Scientist: The target is the DUF5666 domain-containing protein from Thermoflexus.

Target sequence: MTRITRRQFLRNIALGSGALASQIVFEPARMLTGSEDQSVGDGTIFLEGDIIAVDPDRGMLVINERGGAPVNLRVSSSTRIWKGEVTDLTALELGDFLYLRALPGLDGTFTATKIWANIVNLMGTVSAVENGGFQLRIDGHAHEGPERPITVRFHPSLVVNDNPTVTPALRVGQSVQVLGVIERDGVLKATRMWVAE

Starting minibinder: MEDKKLSKEEIKEMFEEALEYVKKNFPGLLKSEEKREDVEEIYEALKDGFFEAGGKLKKQLKKVLKIFNQAVKELFFDQYFESNQ

A model of the two together, with the target as the first chain:
């Protein structure tokens, strides 16, 4: 039985894959001092932001990180990219919102290892059932009455309730959670969905 | 005095609220036995590490919970790379 120390466990969780190959270390004392940039042992960080520049030929992009300065990113053939499906840098567009894992370089440019573009996770109720999709009404905050519903279409790879053999049988008023990719026209292509029975 | 000291009970409550948020917003993650175990290990390691480091301040706790939330997001999103390798 493999024994894992608390430090080794923190190292492993920073990878998100369960592999033991990395030296990522979360130092609890440094987390308490507010020095987050040094709490990851291999130096990788998790970033999120909108693409403000992309150069596919040079393997470069720039994101506008929330609350910070623009971040220059190198994207290599090793970088894993998802935008509704596994893809490459040529699918990334200005204005795409990214979650990503990256390693800072010596020149202040980061090298991306994993990128998820336009991934959204929404919860709400079915307000209309359509062929190949539905209208999703998001339950808002108390100060937000019902807003425009979001059009959801089923992606061909859709998995419902963690069972690839289940076909969605939706009805108006049903509670659902939808995970997928939001397209530029605001349509959510659902790749995972959880439906209350 | 913007940085409030928290009692042990308040700290535990904030950790429990973070875990409840994951249950509500990433339900598929907790249904997979492997991923559920990973989330629970992350949760317990961060909670234990916070107390062992003498953590008491709300700002300190929020930073640790941000790391928890980021780790959970990555675990959840990584499944999209596993199916078409």
């Amino acid at each position: 039985m493999t024994r894992i120390t608390r430090r080794q466990f923190l190292r492993n969780i920073a990878l998100g894959s369960g592999a033991l190959a990395s030296q990522i270390v979360f130092e609890p004392a440094r987390m308490l001092t507010g020095s987050e940039d040094q709490s990851v042992g291999d130096g990788t960080i998790f970033l999120e932001g909108d693409i403000i520049a992309v150069d596919p030929d040079r393997g470069m992009l720039v994101i506008n990180e929330r609350g910070g300065a623009p971040v220059n990113l190198r994207v290599s053939s090793s970088t894993r990219i998802w935008k509704g499906e596994v893809t490459d840098l040529t699918a990334l567009e200005l204005g795409d919102f990214l979650y990503l894992r990256a390693l800072p370089g010596l020149d202040g440019t980061f090298t991306a290892t994993k990128i998820w573009a336009n991934i959204v996770n929404l919860m709400g109720t079915v307000s209309a059932v359509e062929n190949g999709g539905f209208q999703l009404r998001i339950d808002g905050h108390a100060h937000e009455g019902p807003e425009r519903p979001i059009t959801v279409r089923f992606h061909p790879s859709l998995v419902v309730n963690d069972n690839p053999t289940v076909t969605p049988a939706l009805r108006v008023g049903q509670s659902v959670q939808v995970l997928g990719v939001i397209e530029r026209d605001g349509v959510l292509k659902a790749t995972r969905m959880w439906v209350a029975e | 005095m913007e940085d409030k000291k928290l009692s042990k009970e308040e700290i535990k409550e904030m950790f429990e609220e973070a875990l409840e948020y994951v249950k509500k917003n990433f339900p598929g993650l907790l249904k997979s036995e492997e991923k559920r175990e990973d989330v629970e290990e992350i949760y317990e390691a961060l909670k234990d590490g916070f107390f062992e480091a003498g953590g008491k301040l709300k700002k300190q706790l929020k930073k640790v919970l941000k790391i928890f939330n980021q780790a959970v997001k990555e675990l959840f999103f990584d499944q999209y790379f596993e199916s078409n390798q």

Colleague: All structures and binding effects here are predictions and may be mistaken.

Scientist: Could E52D+A53V+Y80W+F81M give the binder a tighter hold on the target?

Colleague: No, a much looser predicted hold, with no reliable placement. In the starting binder's fourth helix, Y80 lies against target W82, I119 and L179 and hydrogen-bonds to T191, while F81 sits among target R80, W82 and W116. Disturbing both rings may be costly, but the third-helix replacements could also contribute.

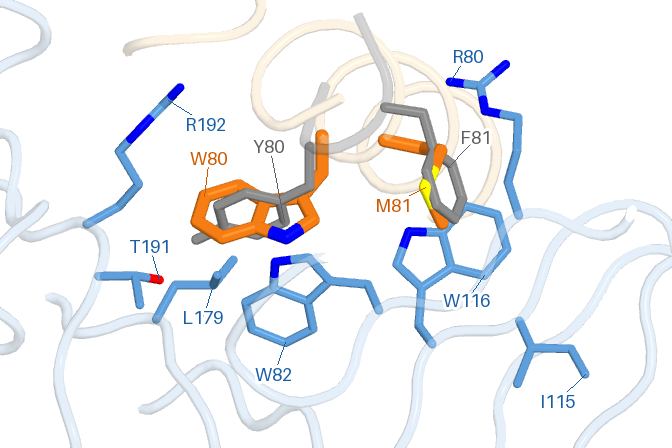
Y80W and F81M near target W82, W116 and L179, with old side chains gray, new ones orange and target residues blue. These views use one predicted model apiece and draw its polar contacts as dashes; the text counts only contacts that most of the models share.

Scientist: How does binding shift, if at all, with Y80L?

Colleague: It shifts sharply upward in the prediction. Leucine gives up the hydrogen bond to target T191 but still touches W82, I119 and L179. The binder repositions, bringing its F76 against target N121 and its Q79 backbone to target R192. Removing the bulky ring may let the helix settle better. This becomes the running best.

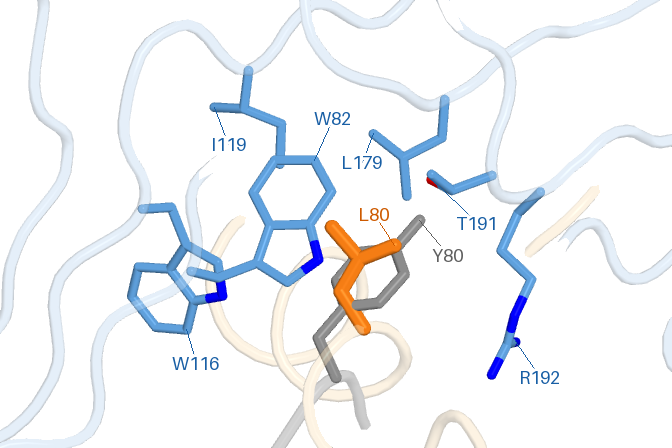
Y80L with target W82, I119, L179 and T191.

Scientist: How does Q79N affect the thermodynamic favourability of binding?

Colleague: Predicted favourability drops steeply, and no dependable pose emerges. Binder Q79 bonds to target R192 through its backbone, so contacts alone don't explain this. Asparagine's weaker preference for helices might.

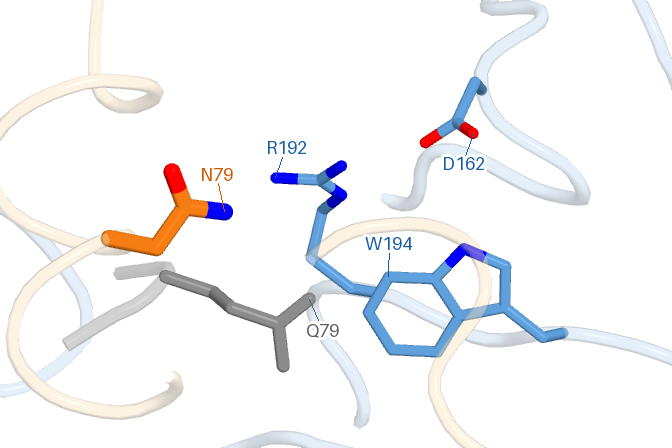
Q79N near target R192 and W194.

Scientist: Is L46N an improvement or a regression over the running best?

Colleague: A large predicted regression. L46, in the binder's third helix, rests on target A14, whereas asparagine finds no lasting partner. Binder G28 also loses its backbone bond to target Q177. A polar group here may unsettle either the interface or the binder's own fold.

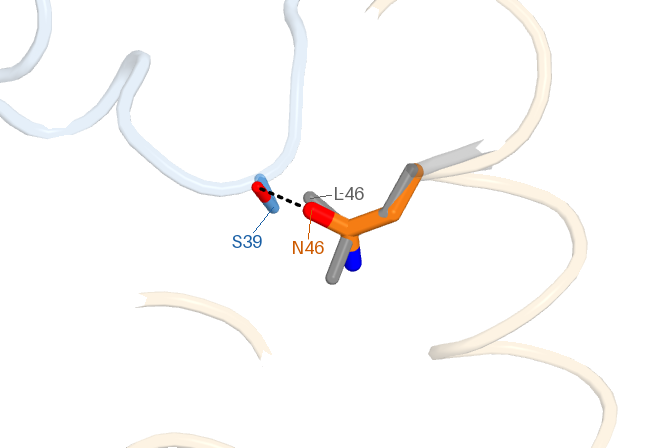
L46N near target S39, with the earlier binder overlaid on the variant's pose.

Scientist: Could Q70E tighten the hold?

Colleague: No, the predicted hold stays similar. Both side chains lie against target F46 from the fourth helix, and the added charge forms no salt bridge. The running best keeps Q70.

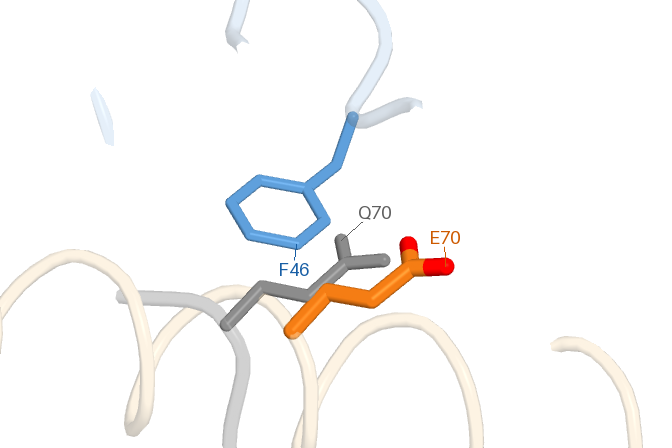
Q70E beside target F46.

Scientist: Which way does binding move with L46G+D48E+F50L+Q85F?

Colleague: Far downward, by prediction, leaving the placement uncertain. Glycine removes the side chain that meets target A14 and may weaken the third helix. However, binder D48, F50 and Q85, which touches target V86, change too, so the cause is unresolved.

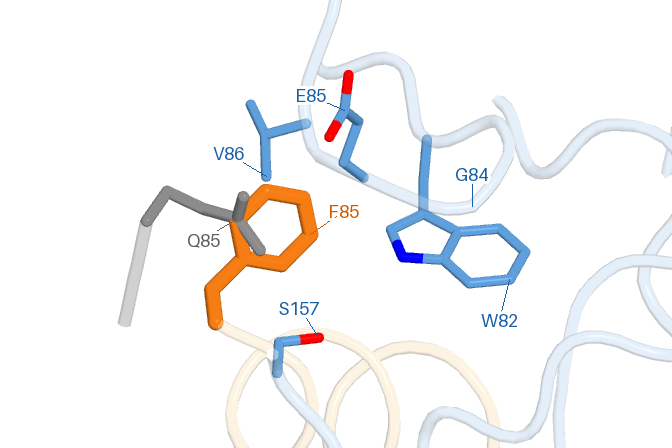
Q85F near target W82, V86 and S157, with the variant overlaid on the earlier pose.

Scientist: What does E74Y do to the favourability of binding?

Colleague: The computed favourability falls greatly. Binder E74 forms salt bridges with target R101 and K114. Tyrosine keeps touching target F46 and W116 and adds Y99, but cannot pair charges. Extra aromatic packing seems a poor substitute beside these basic residues.

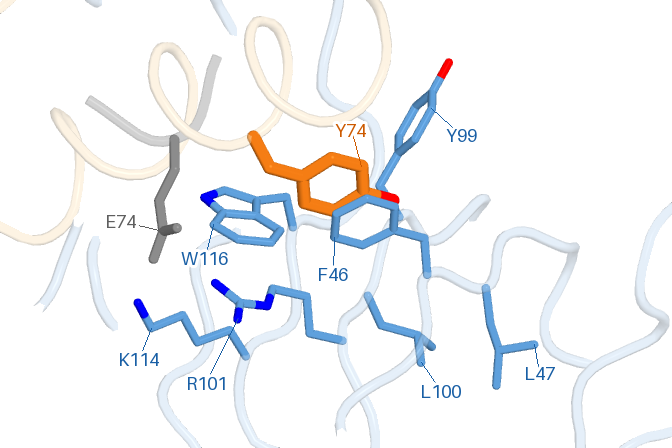
E74Y among target F46, Y99, R101, K114 and W116.

Scientist: Is F81Y a step forward or back?

Colleague: A predicted step back. The added hydroxyl allows hydrogen bonding to the backbone of target R80 and I115, but contact with V86 goes and the binder shifts. Accommodating a polar tip may cost more than those bonds return.

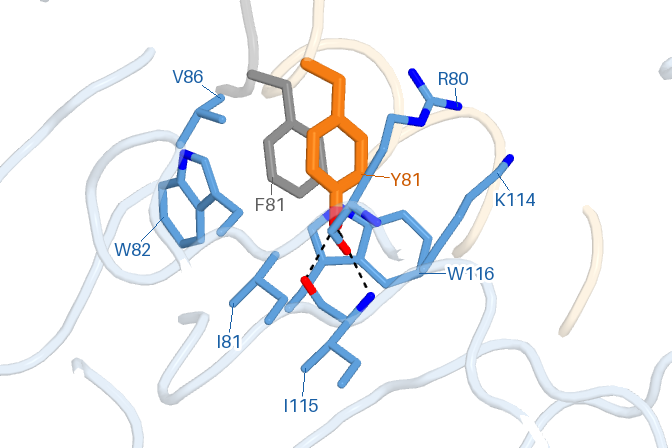
F81Y among target R80, W82, V86 and I115.

Scientist: Could A53I give a firmer grip?

Colleague: No, the modelled grip is much the same. In the running best, A53 has no persistent target contact. Isoleucine reaches target V25 from the third helix, but that nonpolar touch apparently adds little, so alanine stays.

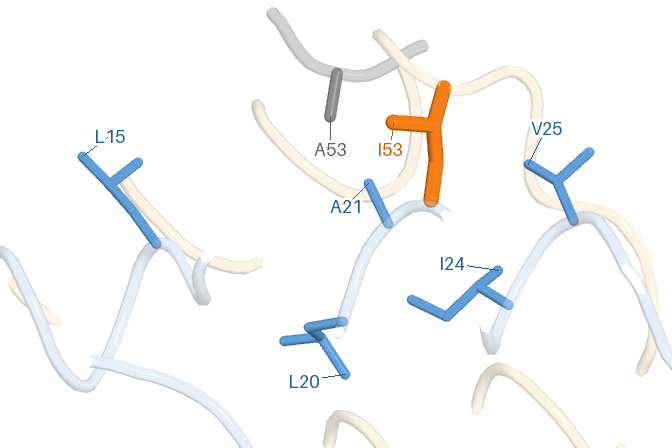
A53I near target A21, I24 and V25.

Scientist: Does binding shift with P27L?

Colleague: It is predicted to fall steeply. P27, in the binder's second helix, fits against target M123 and Q177, and leucine keeps neither contact. Binder N25 loses its backbone bond to target Q177, and binder E74 its salt bridge to target K114. Proline's rigid ring probably shapes this stretch for docking.

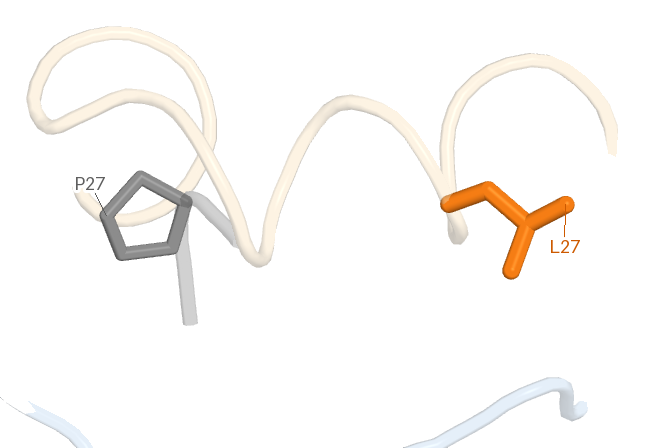
P27L with the earlier binder overlaid on the variant's pose and no target residue near enough to draw.

Scientist: How is favourability affected by E34T?

Colleague: It goes far down in the prediction. Neither side chain at this third-helix position steadily touches the target, so direct contacts offer no explanation. The effect may be indirect, since the binder moves and its G28 loses backbone bonds to target Q177 and W194.

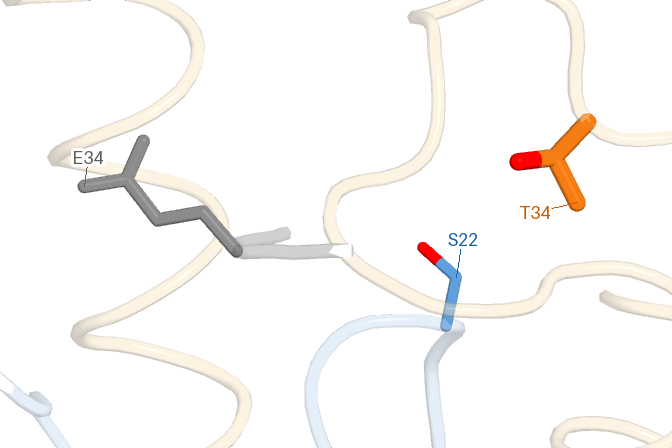
E34T near target S22, with the earlier binder overlaid on the variant's pose.

Scientist: Is Q70E+Q79L+L80E+N84K an improvement or a regression?

Colleague: A predicted improvement. Binder L79 keeps the backbone bond to target R192 and adds packing against R192 and W194. Binder E80 leaves target I119 but stays against W82 and L179 and hydrogen-bonds to T191, offering a polar tip without a ring. Binder K84 reaches target S157, while E70 stays on target F46. No single replacement can take the credit, and all four enter the new running best.

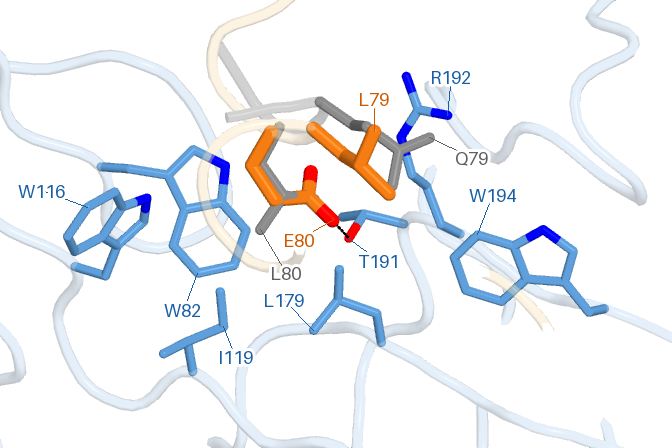
L80E and Q79L with target W82, T191, R192 and W194.

Scientist: Could E41Q+E74N+F76S+F81W strengthen the hold?

Colleague: No, the predicted hold is looser. Binder N74 offers a hydrogen bond to target R101 in place of the salt bridges. Serine at 76 only grazes target L179, where phenylalanine also covers N121 and W194. Binder Q41 leaves target L10, while W81 keeps phenylalanine's partners. Lost charge and lost packing are both plausible causes.

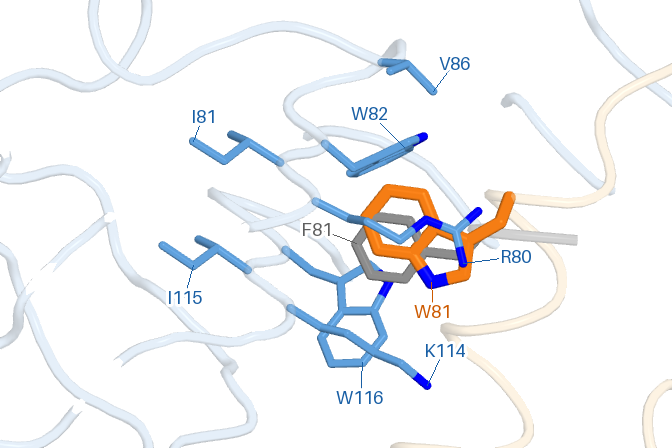
F81W among target R80, W82, K114 and W116.

Scientist: Where does binding go with P27V+E41R+F50M+F76R?

Colleague: Sharply downward in the model, with a different docking arrangement. Binder V27 loses proline's contacts, as leucine does, and R41 leaves target L10. Binder R76 retains only target N121, suggesting that a charged group poorly suits the L179 and W194 surface. Position 50 stays out of steady contact, and the individual effects can't be separated.

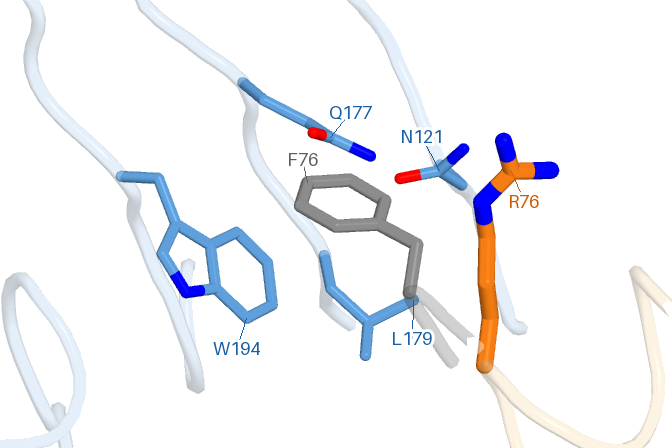
F76R near target N121, L179 and W194.

Scientist: How does G28A+E74Y+L79A+E80S affect favourability?

Colleague: Predicted favourability goes down. Binder Y74 again forfeits the salt bridges, and A28 trades its backbone bond to target W194 for packing. Binder A79 keeps its backbone bond but loses packing on target R192 and W194. Binder S80 hydrogen-bonds to target W116 but leaves L179 and T191. Any of these might contribute.

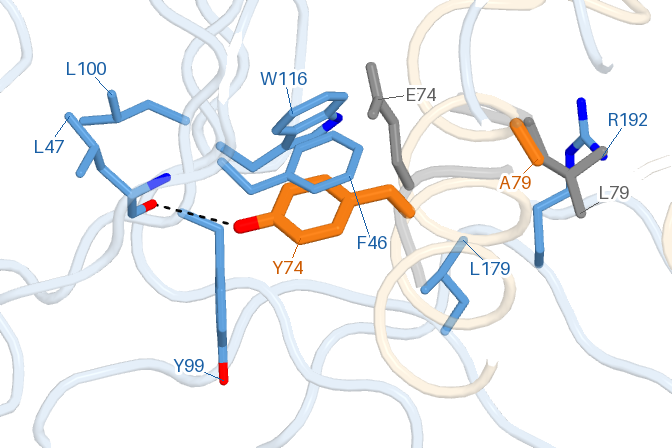
E74Y and L79A with target F46, Y99, W116 and R192.

Scientist: Is E41D better or worse than the running best?

Colleague: Neither; it is predicted to perform on par. The shorter acid no longer touches target L10, but neighbouring binder I42 now does, perhaps compensating. E41 stays.

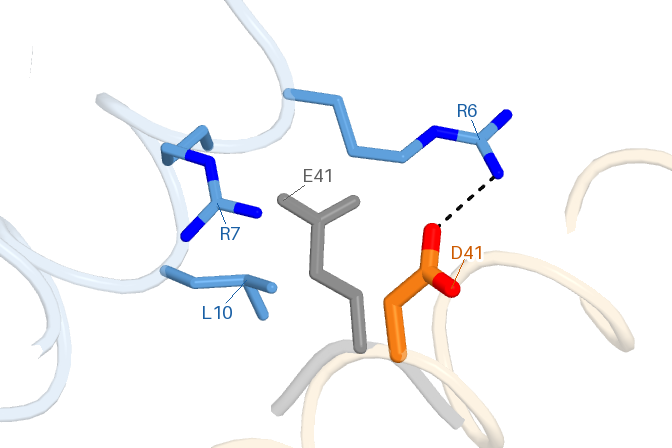
E41D near target R6, R7 and L10.

Scientist: Could E17K+V64T+F76H+E80F give a tighter hold?

Colleague: No, the expected hold is much looser. Binder T64 loses valine's contact with target I24, and H76 keeps target L179 and W194 but loses N121. Binder F80 gains target I119 but cannot hydrogen-bond to T191, while position 17 stays off the interface. This fits a ring being unwelcome at 80, without isolating it.

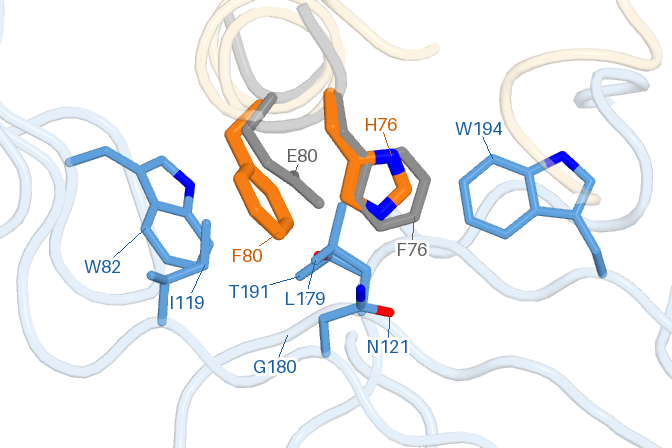
E80F and F76H with target W82, L179, T191 and W194.

Scientist: How does binding shift with V64M?

Colleague: It hardly shifts in the prediction. Methionine leaves target I24 and only brushes S17, while binder E37 gains a salt bridge to target R7. Losses and gains may balance, and V64 stays.

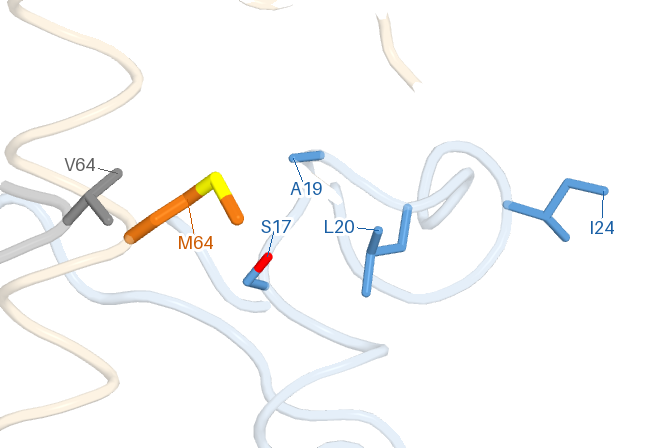
V64M near target S17, L20 and I24.

Scientist: Which design is best overall?

Colleague: The one carrying Q70E+Q79L+Y80E+N84K relative to the start. It is predicted to bind far better than the starting design, with a confidently modelled interface.

Its sequence: MEDKKLSKEEIKEMFEEALEYVKKNFPGLLKSEEKREDVEEIYEALKDGFFEAGGKLKKQLKKVLKIFNEAVKELFFDLEFESKQ

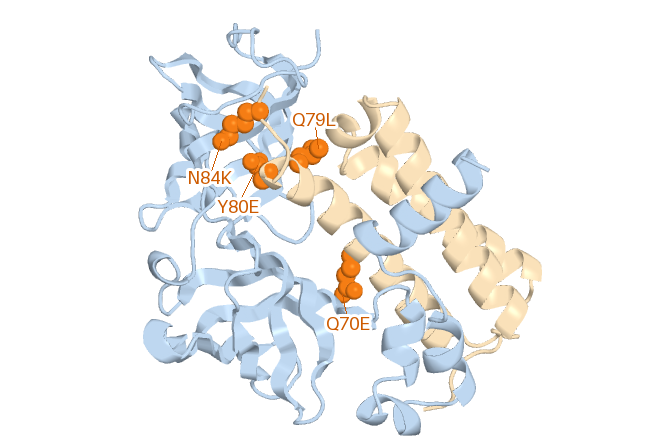
The final complex, with the target pale blue, the binder pale orange and side chains differing from the start as orange spheres.

Scientist: What does this target want from a binder?

Colleague: The predictions favour a fourth helix presenting phenylalanines: F76 against target L179 and W194, F77 against Y99, W116 and I119, and F81 against W82 and its neighbours. F77 is never varied, so its role rests on contacts alone. Acidic side chains at binder 74 and 78 pair with target K114, and 74 also with R101.

At binder 80, the predictions favour leucine over tyrosine, or glutamate in combination with L79, E70 and K84. They also favour keeping P27, with the nearby N25 and G28 backbones bonding to target Q177. Binder positions 41, 53, 64 and 70 tolerate the single replacements tried.

Tyrosine at 74, 80 or 81, asparagine at 46 or 79, leucine at 27 and threonine at 34 are all disfavoured. An extra contact alone is no reason to expect tighter binding, especially when it displaces a salt bridge or the backbone bonds elsewhere.